Redesigning a helical minibinder against a methyl-accepting chemotaxis protein

A phenylalanine stood out among the glycines, alanines and valines at one end of this largely helical binding site. It belonged to the target, a bacterial methyl-accepting chemotaxis protein, and the starting binder was an 88-residue design with two main helices. All structures and changes in binding described here came from computation, not experiment.

Target sequence: MHAVEALNQQAEKVEEIISLVSDIAEQTNLLTLNASIEAARAGEHGKGFAVVADEVRKLADESSKAVQGVRDLIQNIQSEVGNVVSNIESQVKAASDDLPKRRKQAKCLQLWKVLFK

Starting binder: SSSSEGKSVDEQLEEGKAFLRKERSKLRIAQKLLKAAAAKVIADLKKEVATDKEFAKEEGEALADVLANLDQLSAFLDEKEEKVEEMD

Modelled complex:
Amino acid sequence: MHAVEALNQQAEKVEEIISLVSDIAEQTNLLTLNASIEAARAGEHGKGFAVVADEVRKLADESSKAVQGVRDLIQNIQSEVGNVVSNIESQVKAASDDLPKRRKQAKCLQLWKVLFK
Amino acid sequence: SSSSEGKSVDEQLEEGKAFLRKERSKLRIAQKLLKAAAAKVIADLKKEVATDKEFAKEEGEALADVLANLDQLSAFLDEKEEKVEEMD
Repeated sequence: MHAVEALNQQAEKVEEIISLVSDIAEQTNLLTLNASIEAARAGEHGKGFAVVADEVRKLADESSKAVQGVRDLIQNIQSEVGNVVSNIESQVKAASDDLPKRRKQAKCLQLWKVLFK
Repeated sequence: SSSSEGKSVDEQLEEGKAFLRKERSKLRIAQKLLKAAAAKVIADLKKEVATDKEFAKEEGEALADVLANLDQLSAFLDEKEEKVEEMD
């Protein structure tokens, strides 16, 4: 069960990094929008600047989408693992009076629920 | 170009480009951090699924599909990283 505990800690670390990337992407998007406006005001002199500003802004948009995709996938994984734990818990409950094998499975499920919640 | 009381238009544009390259570098570093963290989660989940697949055969298939989507996302982030490095 050490692997499940480590997995939960890694999921929390990923969420912190998601928040960091999201903040940087949002800030970059806003700054490059302003840069695009200033490039338009510079006319001919601003054309190269405008191209770079637009490419960086598009990258910030793509980074925001990637962050949300990772967040959604991690949430789905946590939900699917929760469903697996629930299904086994129901099977163990239905066979509650049985052999030490069932007791061992129930003990493993309790550890999973504590660590993975 | 002229100097002093304000920077010339050319100087302002070069400073703007340098600023945008710095922001691009921040995004590259951030994307690399996200990729590394997602890869760690992928590796840990694959190990957990392999250990416990005998009790969750059908749920194991659902987890494998999600892990495949994480691999796709990792490849997507690699592609975007390469495109940023090709800019300028």

The binder's first helix ran along the target from F49 past L59 and V21 to L7, while its second helix lay against A66, V70 and I77. Each round introduced mutations into the template, the best binder so far, and was judged against it.

Round 1. The binder mutations V41→L/E59→D/L63→F were predicted to be helpful. In the first helix, the longer leucine kept valine's contacts with target Q10 and V14 and also reached A11. In the connecting loop, E59 had rested against target V84, whereas D59 formed a salt bridge with target R102. F63 found target L109, where leucine had lacked a steady partner. Better packing and charge pairing were both plausible contributors, though no mutation could be credited alone. All three entered the template.

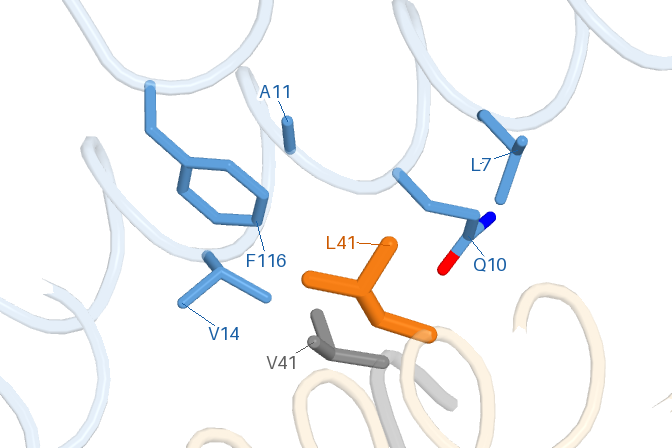
V41→L beside target L7, Q10, A11, V14 and F116, with the old side chain in gray, the new one in orange and target residues in blue. These views use one predicted model apiece and draw its polar contacts as dashes; the description keeps to bonds found in a majority of the models.

Round 2. K26→R, in the first helix, was predicted to be harmless. Lysine had only grazed target I24, and arginine settled against it more fully. The swap preserved the positive charge and brought no new polar partner, which may explain why the closer contact made little difference. The template kept K26.

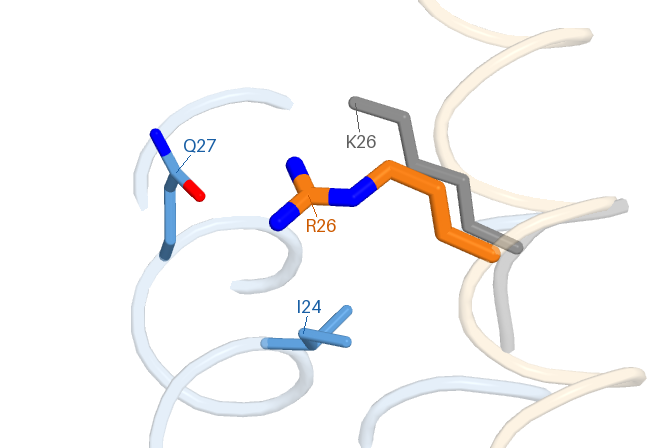
K26→R with target I24 and Q27.

Round 3. D10→N/G16→N/A30→Y was predicted to be very harmful, and no reliable binding arrangement emerged. All three positions lay in the first helix. D10 had hydrogen-bonded to target H45, G16 had sat just within reach of target F49, and A30 had brushed target I17, L20, V21 and I24. Larger side chains at the two small positions might have held the helix off the target, but the cause could not be isolated. The set was discarded.

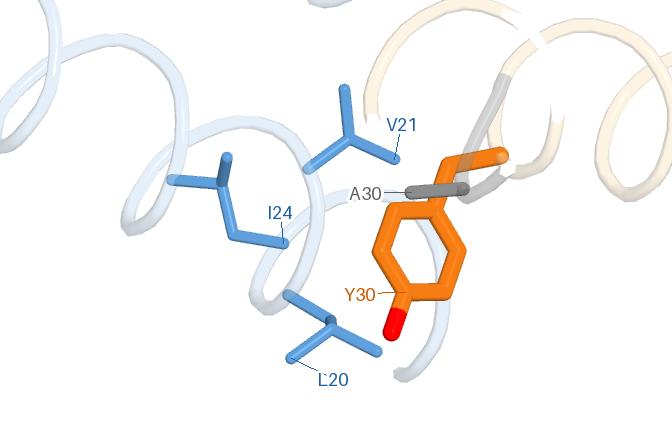
A30→Y with target L20, V21 and I24.

Round 4. The prediction for K17→Y/F63→W/F76→K was neutral. Y17 retained lysine's packing on target F49 and V52 and added a hydrogen bond to the F49 backbone. In the loop, W63 lay against target V84 instead of L109. In the second helix, F76 had covered target A66, G69, V70 and L73, while lysine met only G69. Elsewhere, binder E23 gained a hydrogen bond to target T28, and binder D10 and L13 lost hold of target H45. Gains and losses may have cancelled, and the template stood.

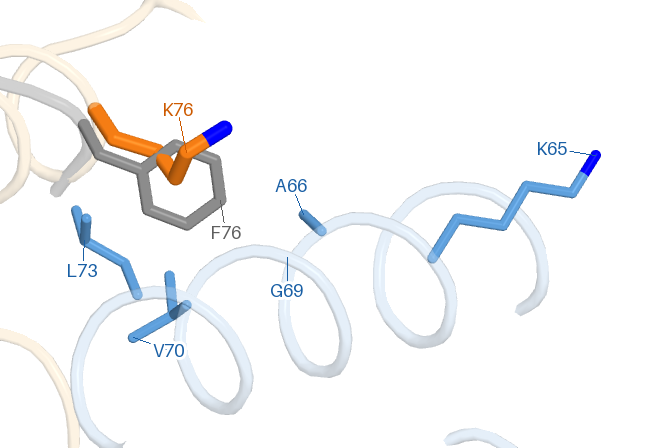
F76→K with target K65, A66, G69, V70 and L73.

Round 5. F19→L/F55→G was predicted to be harmless. Both mutations removed an aromatic ring from the first helix. Leucine failed to maintain F19's contact with target L31, and glycine gave up F55's packing on target Q105 and C108, merely skimming K101. Neither ring therefore seemed essential, but with no gain the mutations were not kept.

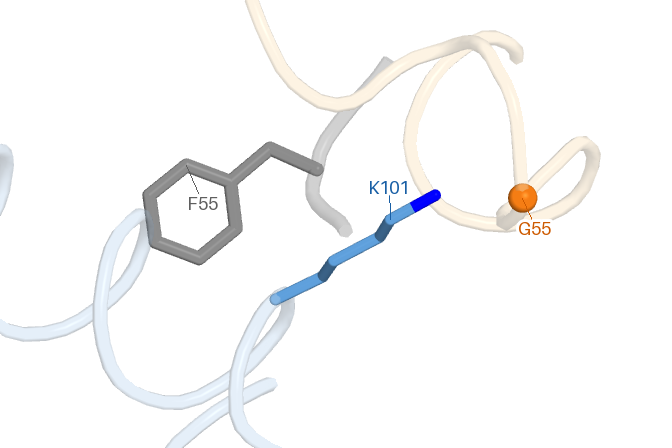
F55→G near target K101, with the old binder superimposed on the new pose.

Round 6. D10→L/V66→F came out as strongly harmful in the prediction, which could not place the binder with confidence. Leucine had no polar group to reproduce D10's hydrogen bond with target H45. In the second helix, V66 had packed on target V81, and a rigid ring may have been hard to fit there. Either mutation, or both, could have been responsible, and neither was retained.

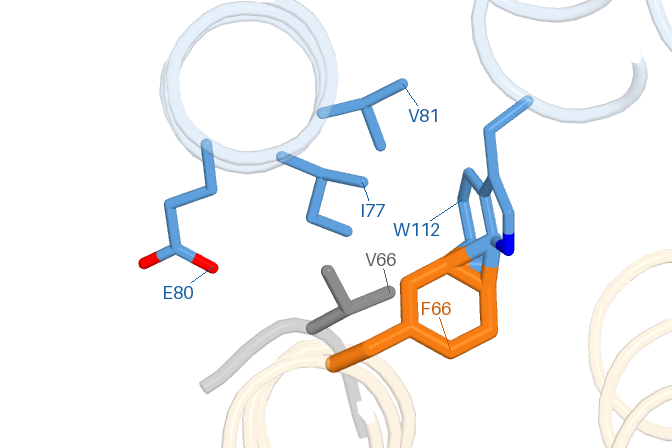
V66→F with target I77, E80, V81 and W112.

Round 7. R24→K was predicted to be helpful. Like arginine, lysine at this first-helix position formed a salt bridge with target E55 and packed on V56 and L59. Both residues suited that surface, offering a hydrocarbon stem for the nonpolar side chains and a positive tip for the glutamate. Binder D59 also gained a hydrogen bond to target Q91, but the unchanged local contacts did not explain lysine's advantage. K24 joined the template.

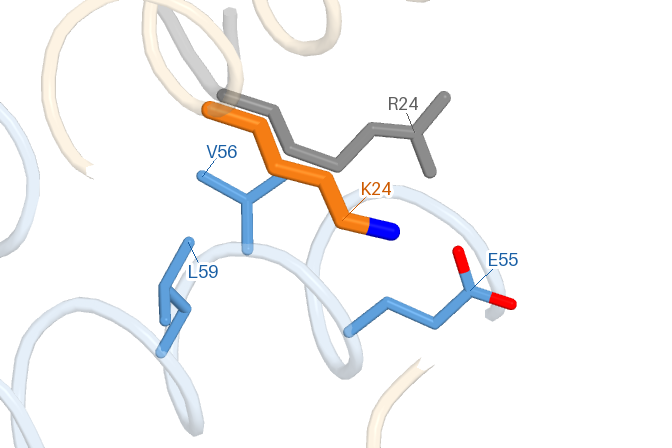
R24→K with target E55, V56 and L59.

Round 8. D10→S/F76→Q was predicted to leave binding about the same. Serine lost the hydrogen bond to target H45, and glutamine traded the patch spanning target A66 to L73 for E80. The binder shifted, bringing its L34 onto target I18 and V67 and moving its D65 away from the like charge of target E80, while its D59 lost target Q91. These adjustments may have offset one another. The D10 hydrogen bond appeared dispensable here, so its loss alone was a doubtful explanation for rounds 3 and 6. The template was unchanged.

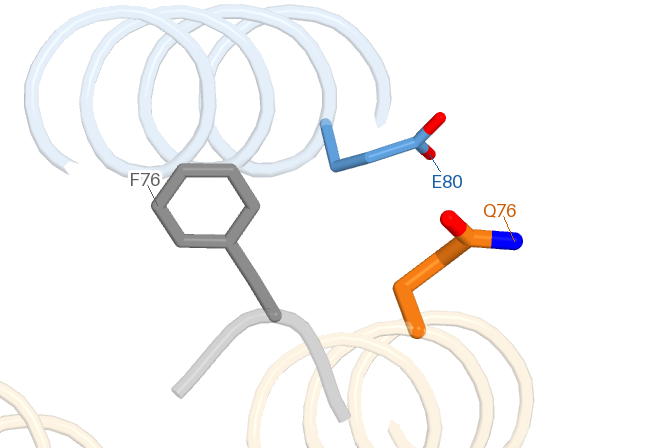
F76→Q near target E80, with the old binder overlaid on the new pose.

Round 9. Binder L73→I, in the second helix, was predicted to be very harmful. Leucine had packed on target V70 and L73, but isoleucine held only the latter. Binder L77 picked up target V70 without rescuing the design. Isoleucine branches closer to the backbone and is somewhat less suited to helices, so shape probably mattered here beyond hydrophobicity. Leucine stayed.

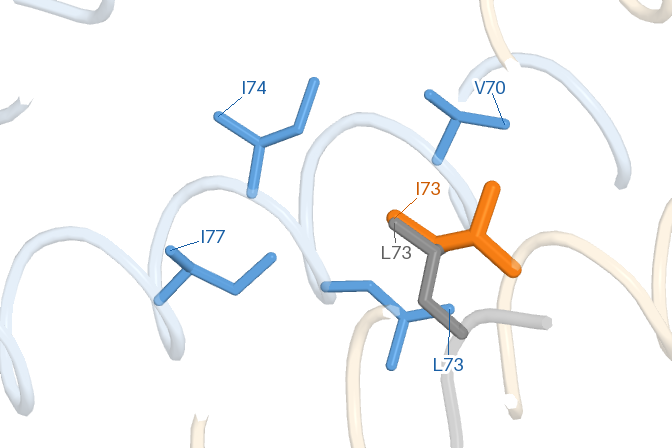
Binder L73→I with target V70, L73, I74 and I77.

Round 10. For L41→K/E48→Q/K80→P, the predicted effect was severely harmful, with no dependable pose. In the first helix, L41 had nestled among target Q10, A11, V14 and W112, a mostly nonpolar setting for a new charge, and E48 had lain against target L7 and C108. In the second, K80 had paired with target E62 and touched A66. Proline removed that charge and could also have distorted the helix. With several possible causes, the blame remained unassigned, and the set was dropped.

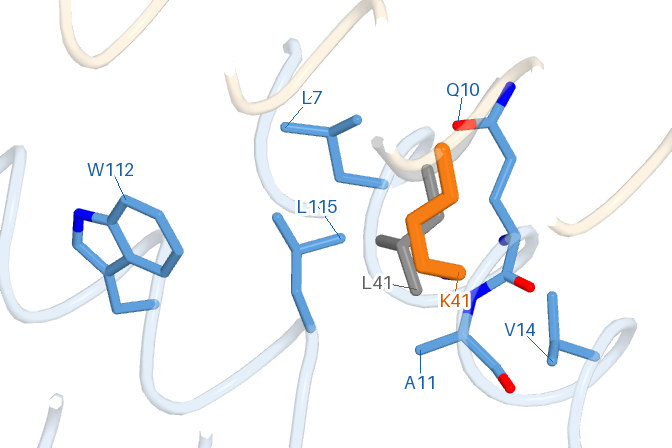
L41→K with target L7, Q10, A11, V14, W112 and L115.

Round 11. F76→W on its own was predicted to be highly harmful. Tryptophan kept target A66 and G69 and reached K65, but lost V70 and L73. Lysine and glutamine had also surrendered those contacts without a net penalty, although alongside other mutations. The trouble may therefore have been accommodating the larger, rigid ring rather than the lost packing itself. The template retained phenylalanine.

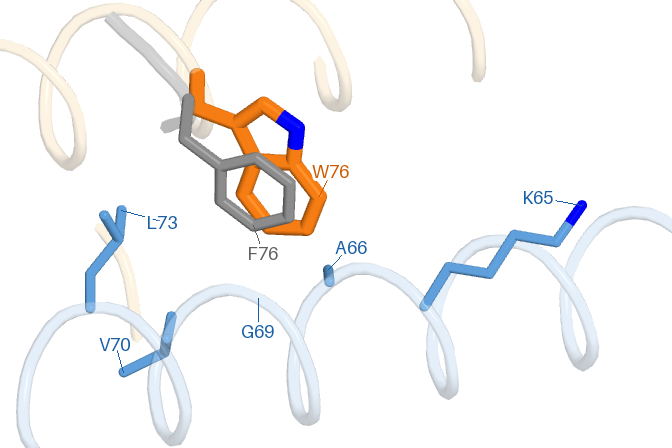
F76→W with target K65, A66, G69, V70 and L73.

Round 12. A strongly harmful result was predicted for G16→T, and the binder could no longer be confidently positioned. Glycine, having no side chain, had let the first helix pass close to target F49. A branched threonine probably crowded that approach. The same reasoning could apply to asparagine in round 3, but here the mutation was isolated. G16 remained.

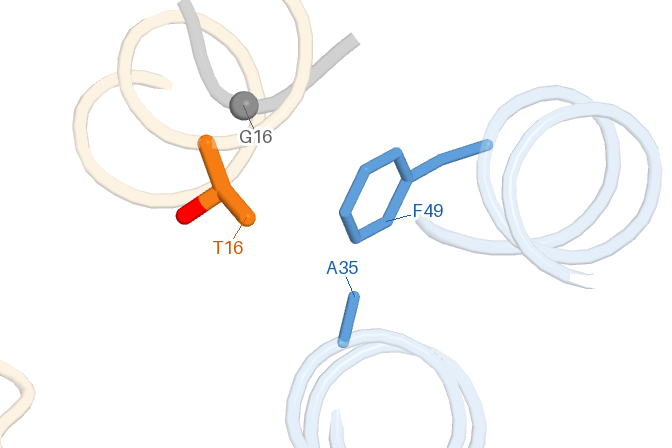
G16→T with target A35 and F49.

Round 13. A56→R/V66→R/K83→Y was predicted to be very harmful, again without a trustworthy pose. A56, in the first helix, had lightly touched target R102, so arginine risked repulsion. In the second helix, V66 had packed on target E80 and V81, and K83 on target E62. R66 may have been too bulky, while Y83 removed a positive charge beside a glutamate. These possibilities were not separated, and none of the mutations was kept.

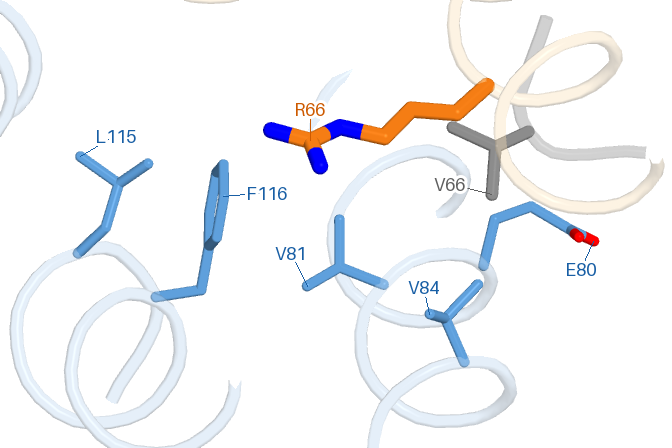
V66→R with target E80, V81, V84, L115 and F116.

Round 14. V66→Q/N69→V, both in the second helix, was predicted to be helpful. The binder changed its pose: position 66 moved from target E80 and V81 to Q105, and position 69 from target I77 to V84 and N87. Valine offered a nonpolar partner for V84, while flexible glutamine suited a more polar neighbor. Binder L27, R28 and L34 gained contacts with target S63, L59 and I18, respectively. Binder D65 also left the like-charged target E80, although binder D59 lost its bond to target Q91. The benefit probably reflected this broad reseating, and both mutations entered the template.

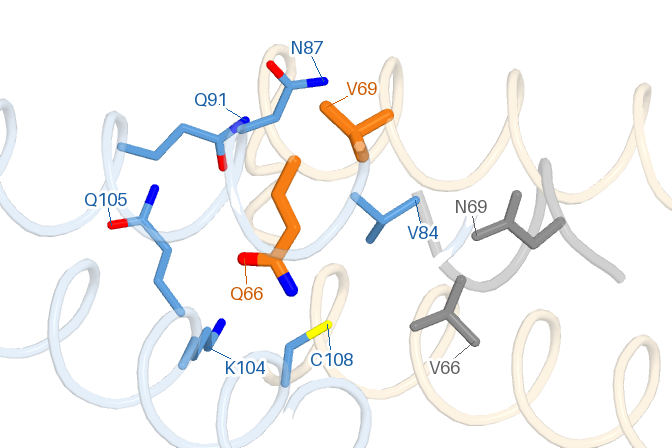
V66→Q/N69→V with target V84, N87, Q91, K104, Q105 and C108, the old binder superimposed on the new pose.

Round 15. M87→S, in the binder's tail, was predicted to be markedly harmful. Methionine had packed on target V70, whereas the short, polar serine found no stable partner. The pose shifted, and binder Q31, L34 and I42 lost target S63, V67 and L73, respectively. New contacts, including a salt bridge from binder E48 to target K107, did not compensate. Methionine may have anchored the template's arrangement, and it was retained.

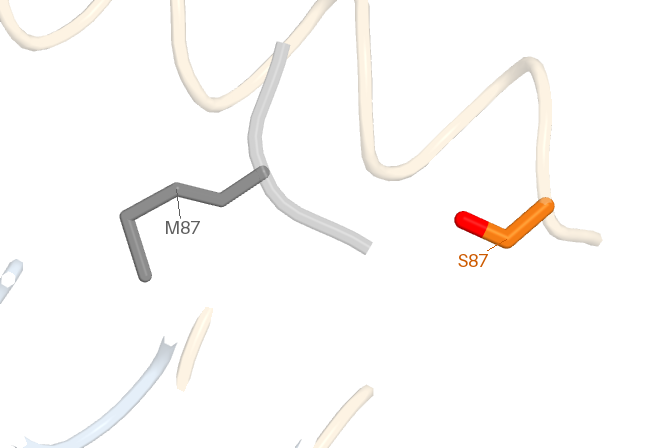
M87→S, with the old binder overlaid on the new pose and no target residue near enough to be drawn.

Round 16. V9→T was predicted to be harmless. Valine, near the start of the first helix, had leaned on target H45. Threonine, similar in shape but more polar, made no lasting contact. This edge of the interface seemed to contribute little, and the template kept V9.

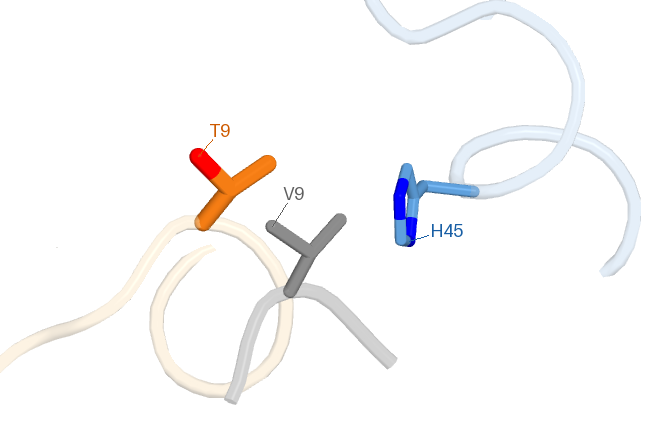
V9→T with target H45.

Round 17. The predicted effect of L34→I/Q72→N was neutral. In the first helix, I34 preserved leucine's packing on target I17, I18, V67 and V70 but lost V21. Position 72, in the second helix, had no consistent target partner before or after. Elsewhere, binder D59 and Q66 gained target K104 and C108, and binder L27 lost target S63. The broad hydrophobic patch apparently accepted either isomer at position 34, and the template stood.

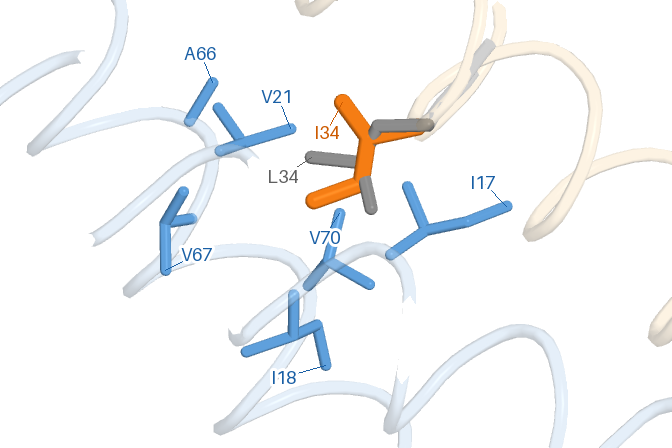
L34→I with target I17, I18, V21, A66, V67 and V70.

The best design was the template from round 14, carrying R24→K/V41→L/E59→D/L63→F/V66→Q/N69→V. Its modelled interface was confident, and it was predicted to bind far better than the starting design.

Final binder: SSSSEGKSVDEQLEEGKAFLRKEKSKLRIAQKLLKAAAAKLIADLKKEVATDKEFAKEDGEAFADQLAVLDQLSAFLDEKEEKVEEMD

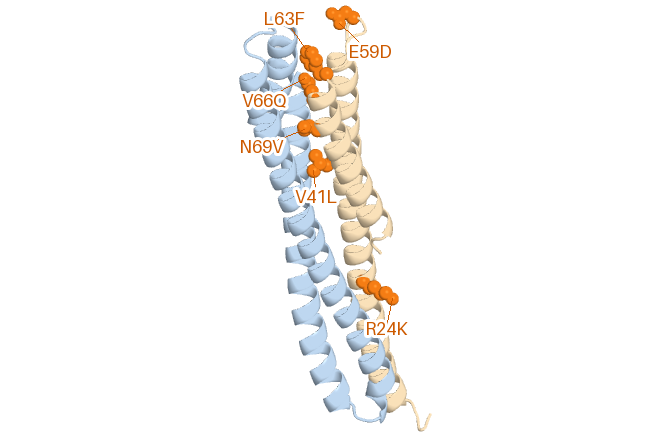
The whole final complex, with the target in pale blue, the binder in pale orange and side chains that differ from the start as orange spheres.

For this target, the predictions favored a hydrophobic stripe along the binder's first helix. L13 and L20 met target F49, L27 lay between target I24 and L59, and L34 covered the patch around target I17 and V70. L41 met target A11 and V14, and L45 reached target L7 and W112. Of these, L13, L20, L27 and L45 were never varied, so their importance rested on contacts alone. The same helix did best with glycine at 16, lysine at 24 opposite target E55 and, less certainly, a small residue at 30.

Beyond that helix, the predictions favored D59 near target K104 and F63 against target K101, K104 and Q105, followed by Q66 paired with V69, though these were only gained in combination. Leucine at 73 and methionine at 87 were worth preserving, while positions 9, 19, 26, 55 and 72 tolerated the substitutions tried. The clearest things to avoid were threonine at 16, isoleucine at 73, tryptophan at 76 and serine at 87. Tyrosine at 30, lysine at 41, phenylalanine or arginine at 66 and proline at 80 remained suspects, having appeared only within sets predicted to be harmful.